The target is a DUF2442 domain-containing protein from the Terrabacteria group.

Target sequence: MLIQDVSTDDDTLTVDLSDGRSIAAPLAWYPRLWHGTPDERSRWRLIGSGQGIHWPDLDEDISLEGLILGRPSNESQKSLNRWLSARSHSASS

Starting antibody Fv, with heavy (HC) and light (LC) chains each numbered sequentially: VH: QVQLVQSGAEVKKPGASVKVSCKGSGYNFEDYFMHWVRQAPGQRLEWIGEIFILFDLSKYNQKFKGRVTLTVDISASTAYMELSSLRSEDTAVYYCARSHTAEFIKLDIWGQGTLVTVSS VL: DVVMTQSPLSLPVTPGEPASISCRSSQSLLKSNGTNGLNWYLQKPGQSPQLLIYGASNRASGVPDRFSGSGSGTDFTLKISRVEAEDVGVYYCMQSYQSPRTFGQGTKVEIK

Predicted starting complex, target first:
């Protein structure tokens, strides 16, 4: 069972699977996706032979297993703050 | 039991700033977004922005970006909205309202509102 | 921005009679997961807004079953099967489909 397509709106991540099912999760489960722009969220690629998704602009990975099991991001506040700082300094230039 | 209690009414002059507080009680504060919505006299409700409390991340209505800042003090279970460079058209009742981060957006509990009056 | 348009803007009613309020959006609110990002709120005189309906058709906790919501895409309706005196106030639809979140103009329901 593999990921075929990925879409987001302002509060939902939706993943379409090879068996015709779709999985939806709250975007807020993945704070980097929630904070990212629609353009950044639209630029994704499959990893792990279709078992995962990578967003290069956000440096975020999500596994198909994690989506199926309903697992939110385990990112710490400290790690998220570091990531946010790097984005702010880059944007200001 | 579950409630949002806002700070009291404010009277400000044009060009000043205002900071409205919103204290949540009776629930796990960091499981929620806090939204801010205003209502000018005779006008519709207008969404200002939302703060992802757990991560201290905000999204703003672009109409207000540059003038509004949303912040939170999790240890005090209190969210804040600061609006700067006030104008007479900012006279309104300002509400806070929560939505659960694990659910799709619905504003299930609202604060009592804070009247901000901007006059010379 | 998504423009939300309500009709009527004023709705005088006789207690015990039905009421119906329309809300239209300038674009579809139907999400890829099959749900609609459309909520209804009631603001009673002198009070804060309160949630009535979420996801176009789901009643919030504690809301009487005389309130029902329907519609999908761009056209939505709130119905009150029999209006009671406590139902007076201004009803707002709100789209939660995208940022910024936007409200309709409001429909003032009052006893005639």
């Amino acid at each position: 069972m593999l990921i075929q397509d990925v879409s987001t709106d302002d509060d939902t991540l939706t993943v379409d699977l090879s068996d015709g099912r779709s999985i939806a999760a709250p975007l807020a489960w993945y704070p980097r996706l929630w904070h990212g722009t629609p353009d950044e969220r639209s630029r994704w690629r499959l990893i792990g032979s279709g078992q995962g998704i990578h967003w290069p602009d956000l440096d975020e990975d999500i596994s198909l297993e994690g989506l199926i099991l309903g697992r939110p991001s385990n990112e710490s506040q400290k790690s998220l703050n570091r990531w946010l700082s790097a984005r702010s300094h880059s944007a200001s230039s | 039991q579950v409630q949002l209690v806002q700070s009291g009414a404010e009277v400000k002059k044009p060009g000043a700033s205002v900071k409205v507080s919103c204290k949540g009680s009776g629930y796990n504060f960091e499981d929620y977004f806090m939204h801010w919505v205003r209502q000018a006299p005779g006008q519709r409700l207008e969404w200002i922005g939302e703060i992802f409390i757990l991560f201290d991340l905000s999204k703003y209505n672009q109409k207000f970006k540059g003038r509004v800042t949303l912040t939170v003090d999790i240890s005090a279970s209190t969210a804040y909205m600061e609006l700067s460079s006030l104008r007479s058209e900012d006279t309104a009742v300002y509400y806070c309202a929560r939505s659960h981060t694990a659910e799709f957006i619905k504003l299930d509990i609202w604060g009592q509102g804070t009247l901000v009056t901007v006059s010379s | 921005d998504v423009v939300m348009t309500q009709s009527p803007l004023s709705l005088p009613v006789t207690p015990g009679e039905p009421a119906s309020i329309s809300c239209r959006s300038s674009q579809s609110l139907l999400k890829s997961n099959g749900t609609n990002g459309l909520n209804w709120y009631l603001q009673k005189p002198g009070q804060s807004p309160q949630l009535l309906i979420y996801g176009a058709s789901n009643r919030a906790s504690g809301v009487p079953d005389r309130f029902s919501g329907s519609g999908s895409g761009t056209d939505f309706t709130l119905k009150i099967s029999r209006v009671e005196a406590e139902d007076v106030g201004v009803y707002y639809c709100m789209q939660s489909y995208q940022s910024p979140r936007t409200f309709g103009q409001g429909t003032k329901v009052e006893i005639k």

All structures and binding outcomes described here are computed predictions, and none has been measured.

## Round 1: HC A102L

HC Ala102, in CDR-H3, only grazes target Pro26 and Trp29. What does a larger leucine do here?

The variant ties with the parent sequence in silico, so alanine stays. Leu102 rests against target Trp29, and LC Gln98 meets target Asp10, but these added contacts bring no predicted advantage.

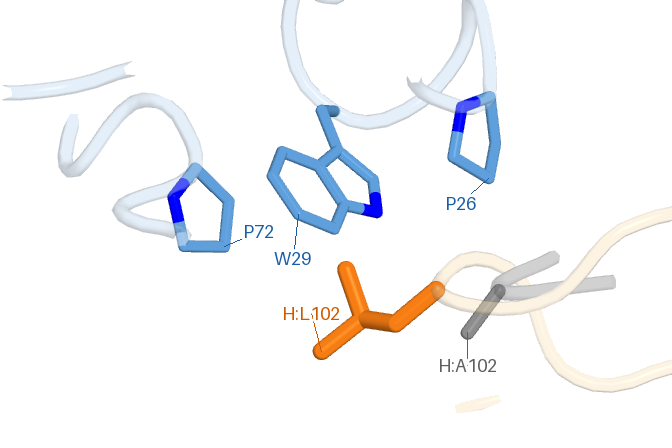
HC A102L, with the old side chain in gray, the new one in orange, and target Pro26, Trp29 and Pro72 in blue. The close-ups each come from a single predicted structure, whose polar contacts are dashed; the text goes by what most predictions agree on, which may be fewer bonds.

## Round 2: HC D56I

HC Asp56, in CDR-H2, has no lasting contact with the target. Does replacing it with isoleucine matter?

D56I outperforms the parent sequence in silico and is carried forward. Ile56 merely brushes target Gln77, but the whole binder shifts. HC Phe33, Glu50 and Phe52 leave target Trp34: Phe33 reaches target Pro26, Phe52 reaches target Trp29, and Glu50 approaches the similarly charged target Asp11. The benefit may come from this repositioning or from shedding a charge beside a hydrophobic patch.

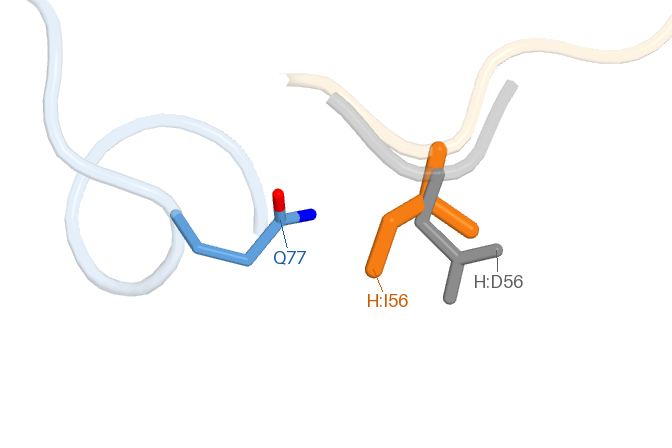
HC D56I near target Gln77, with the old binder superimposed on the new pose.

## Round 3: HC L54K

HC Leu54, in CDR-H2, lies against target Pro72. How does a charged lysine compare?

The two are level in silico, and leucine is retained. Lys54 skims target Pro72 and Gln77, while HC Ala102 loses contact with target Pro26. Position 54 probably sits at the rim, where a charge can remain in water.

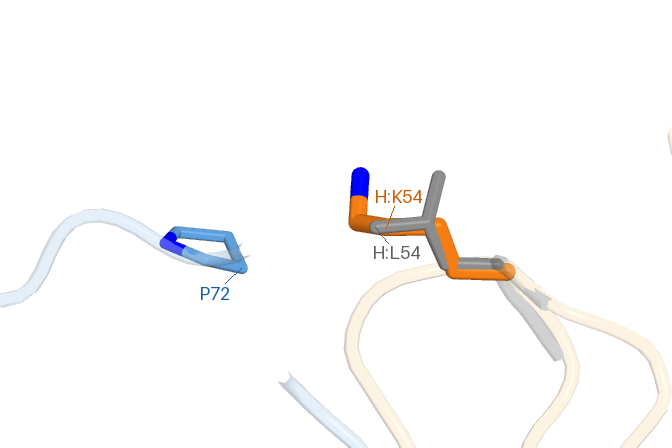
HC L54K beside target Pro72.

## Round 4: HC S58I

HC Ser58, in CDR-H2, makes glancing contact with target Trp34. What follows when it becomes isoleucine?

In silico, this variant outperforms the parent sequence and takes its place. Ile58 touches Trp34 just as lightly, and HC Phe33 comes away from target Pro26, so the contacts do not explain the gain. A β-branched residue might steady this stretch of backbone.

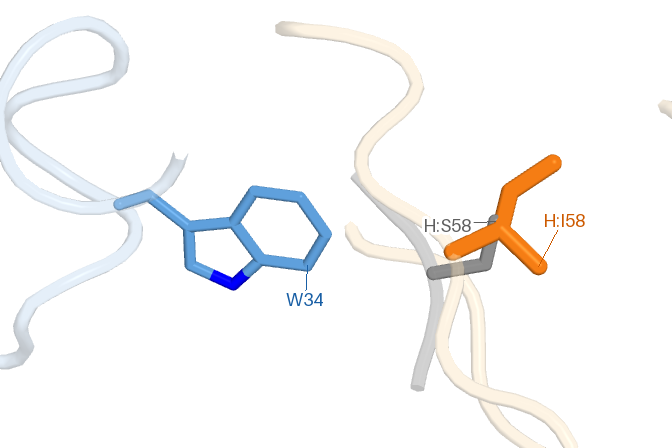
HC S58I beside target Trp34.

## Round 5: HC L57I

HC Leu57, in CDR-H2, nestles among target Ala28, Pro31, Trp34 and His35. How does its isomer isoleucine fare?

It underperforms in silico and is dropped. Ile57 keeps the other partners but misses His35. HC Lys59 also loses its packing against target Trp34, although HC Phe33 regains target Pro26. Branching closer to the backbone seems to suit this surface less well.

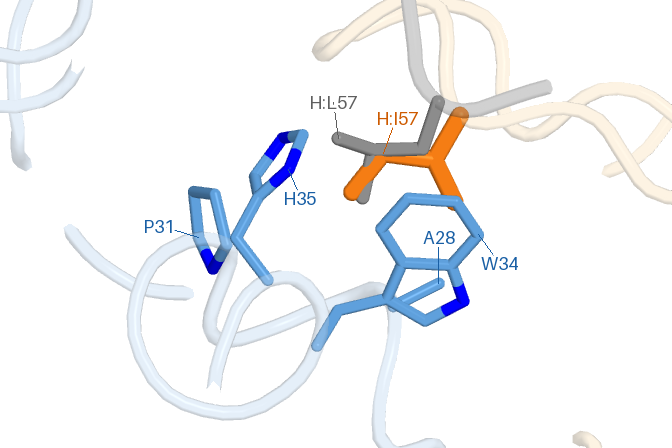
HC L57I among target Ala28, Pro31, Trp34 and His35.

## Round 6: LC S96Y

LC Ser96, in CDR-L3, is just within reach of target Asp11. What is the effect of a bulky tyrosine?

The prediction is essentially unchanged, and serine stays. Tyr96 has the same faint contact with Asp11, suggesting that the ring finds no useful target surface.

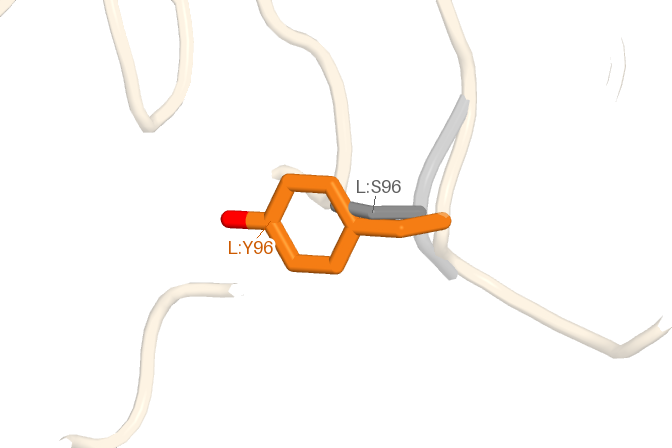
LC S96Y, with no target residue close enough to show.

## Round 7: HC L57W

HC Leu57 still contacts target Ala28, Pro31, Trp34 and His35. What happens when tryptophan offers this patch a broad aromatic ring?

L57W underperforms the parent sequence by a wide margin in silico and is discarded. The binder can no longer be placed reliably, so its new contacts are unknown. The indole is probably too large for the space that leucine occupies.

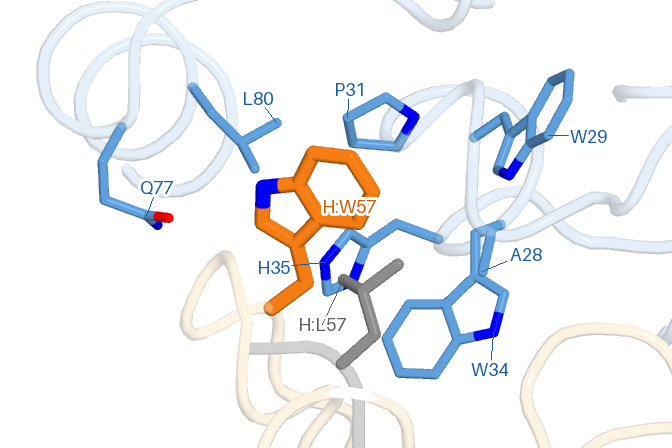
HC L57W with nearby target residues, including Ala28, Pro31, Trp34 and His35.

## Round 8: HC F55I

The ring of HC Phe55, in CDR-H2, sits against target Trp29, Pro31 and Ser73. How does isoleucine, also hydrophobic, serve in its place?

The variant severely underperforms in silico, so phenylalanine remains. Its modelled position is too uncertain for contacts to be assigned. Hydrophobicity alone appears insufficient, perhaps because a short, branched side chain cannot cover tryptophan and proline as a flat ring can.

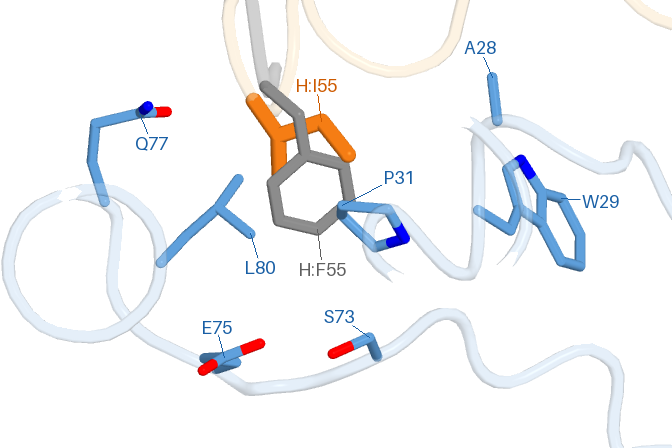
HC F55I with nearby target residues, including Trp29, Pro31 and Ser73.

## Round 9: LC Y97H

LC Tyr97, in CDR-L3, lightly touches target Asp11. Does the smaller ring of histidine make a difference?

Y97H matches the parent sequence in silico and is not adopted. His97 remains at the fringe of Asp11, while LC Lys31 gains a salt bridge to target Asp9. That pair may be too exposed to water to add much.

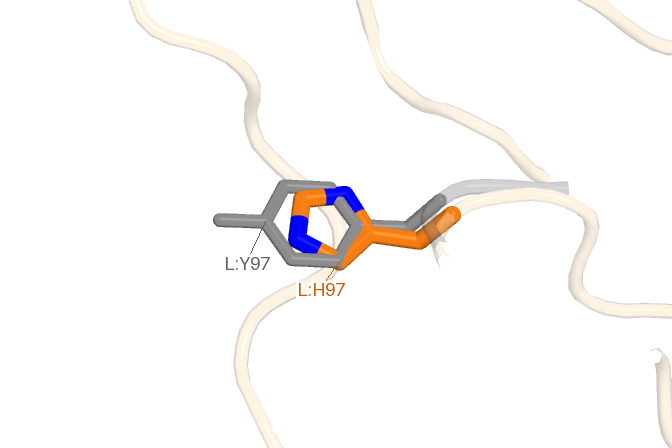
LC Y97H, with no target residue near enough to be drawn.

## Round 10: HC E50M

HC Glu50, in CDR-H2, holds its negative charge near that of target Asp11. What comes of substituting neutral methionine?

The mutation underperforms in silico, and glutamate is kept. Met50 only grazes target Asp11 and Trp34. Removing a repulsion would be expected to help, so these contacts leave the result unexplained. Glu50 may have a role within the antibody, such as positioning nearby basic side chains.

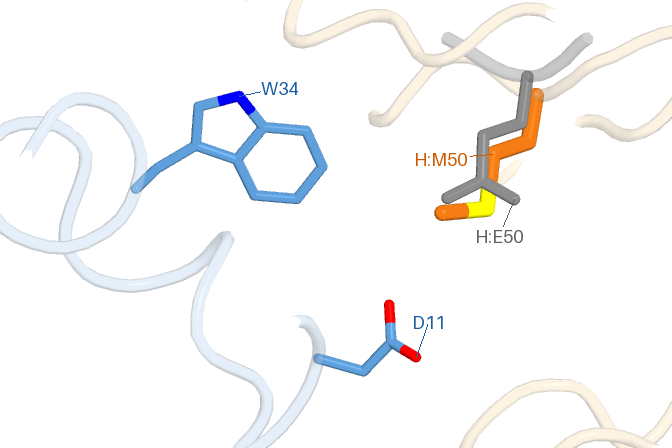
HC E50M with target Asp11 and Trp34.

## Round 11: HC T101P

HC Thr101, in CDR-H3, has no consistent partner on the target. How does the design respond to proline?

T101P outperforms in silico and joins the parent sequence. Pro101 settles against target Pro26 and Trp29. Proline rings pair well with aromatic faces and restrict backbone motion, so both packing and a stiffer loop could contribute.

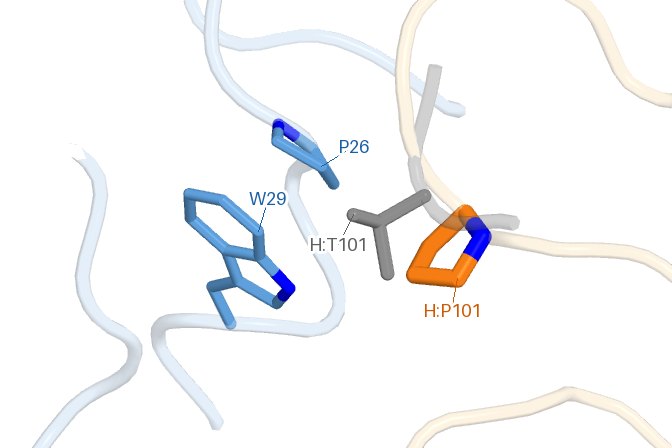
HC T101P with target Pro26 and Trp29.

## Round 12: HC E30T

HC Glu30, in CDR-H1, makes no persistent target contact. What does exchanging it for uncharged threonine do?

Neither version leads in silico, and the parent sequence stands. Thr30 does not engage the target either, so this position is probably too remote for its charge to matter.

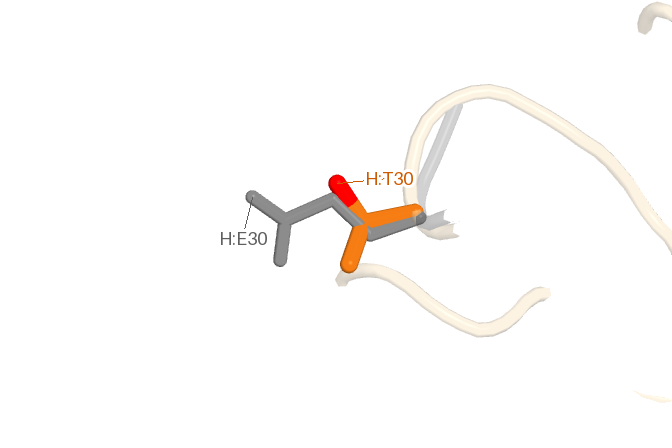
HC E30T, with no target residue within drawing range.

## Round 13: HC F55Q

HC Phe55 contacts target Trp29, Pro31 and Ser73. How does glutamine, which can form hydrogen bonds, compare with the ring?

In silico it underperforms heavily, and Phe55 stays. Gln55 hydrogen-bonds to the backbones of target Trp29 and Ser73, rests on target Pro31 and makes a backbone hydrogen bond to target Gln77. HC Ile56 also meets Gln77, but HC Leu57 loses target His35. At target Asp11, LC Lys31 replaces LC Arg101 as the salt-bridge partner, and HC Glu50 is no longer close.

The new hydrogen bonds probably fail to repay the cost of losing the ring and stripping water from an amide. Together with F55I, this suggests a preference for aromatic shape.

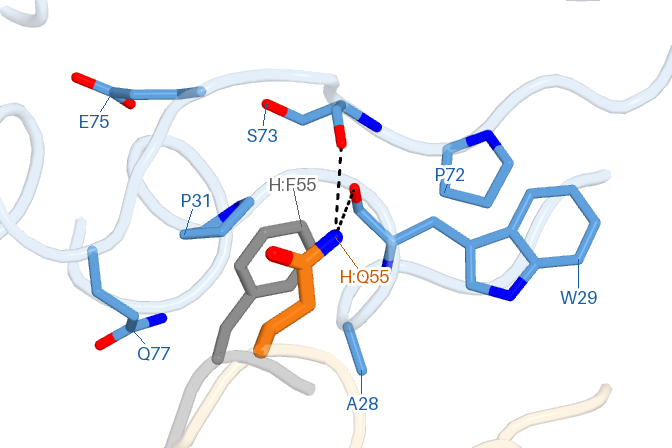
HC F55Q with nearby target residues, including Trp29, Pro31, Ser73 and Gln77.

## Round 14: HC L57I

With HC Pro101 now in the parent sequence, HC Leu57 touches target Ala28, Pro31, Trp34 and His35. How does isoleucine fare in this setting?

It underperforms in silico, this time by a large margin, and is again left out. As before, Ile57 retains Ala28, Pro31 and Trp34 but loses His35. The repeat supports a preference for leucine's shape, though the contacts do not reveal why the penalty is greater.

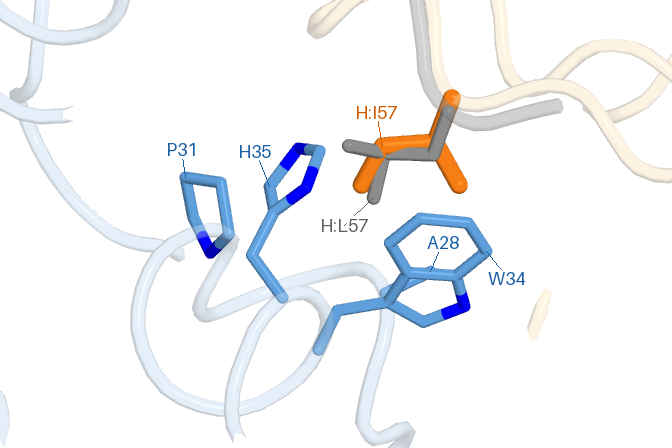
HC L57I with target Ala28, Pro31, Trp34 and His35.

## Round 15: LC R101Y

LC Arg101, in CDR-L3, forms a salt bridge with target Asp11. What results from putting tyrosine there?

The variant is on a par with the parent sequence in silico, so arginine is retained. Tyr101 finds no stable target contact, HC Glu50 is no longer near Asp11, and HC Leu57 slips off target Pro31. The lost attraction and lost repulsion may offset each other, or the salt bridge may simply contribute little.

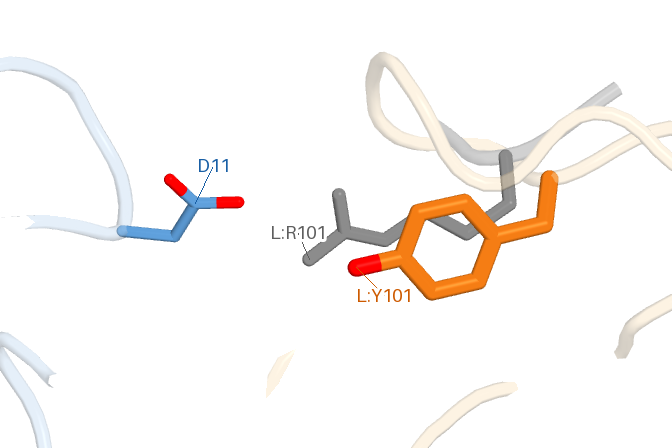
LC R101Y near target Asp11.

## What the predictions favor

The best design carries HC D56I/S58I/T101P. It far outperforms the starting antibody in silico, and its interface is predicted with confidence.

Final sequence: VH: QVQLVQSGAEVKKPGASVKVSCKGSGYNFEDYFMHWVRQAPGQRLEWIGEIFILFILIKYNQKFKGRVTLTVDISASTAYMELSSLRSEDTAVYYCARSHPAEFIKLDIWGQGTLVTVSS VL: DVVMTQSPLSLPVTPGEPASISCRSSQSLLKSNGTNGLNWYLQKPGQSPQLLIYGASNRASGVPDRFSGSGSGTDFTLKISRVEAEDVGVYYCMQSYQSPRTFGQGTKVEIK

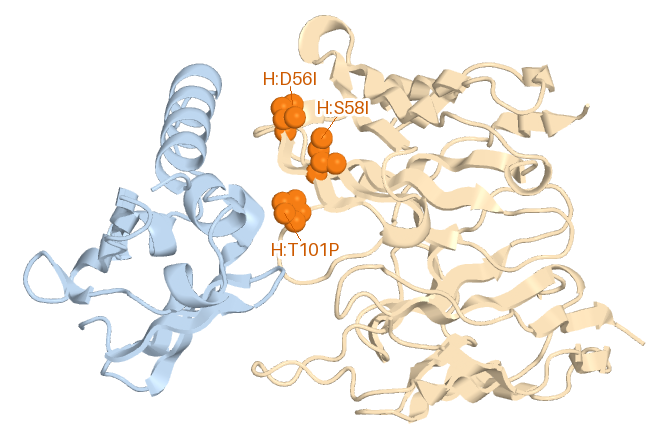
The final complex, with the target in pale blue, the binder in pale orange and the HC D56I/S58I/T101P side chains as orange spheres.

The predictions favor a binder whose heavy chain closely fits the largely hydrophobic patch formed by target Pro26, Ala28, Trp29, Pro31, Trp34 and His35. They depend most clearly on an aromatic ring at HC 55, against Trp29 and Pro31, and on leucine at HC 57, reaching Trp34 and His35. Proline at HC 101 extends the coverage to Pro26 and Trp29. HC Phe33 and Phe52 also lie on this patch, although no mutation tests them.

Around that core, the models prefer isoleucine at HC 56 and 58, despite little direct contact, and glutamate over methionine at HC 50. They are indifferent to the mutations tried at HC 30, 54 and 102 and at LC 96, 97 and 101.

For predicted binding, the changes to avoid above all are enlarging or rebranching HC Leu57 and trading the ring of HC Phe55 for an aliphatic or polar side chain, even one that adds hydrogen bonds.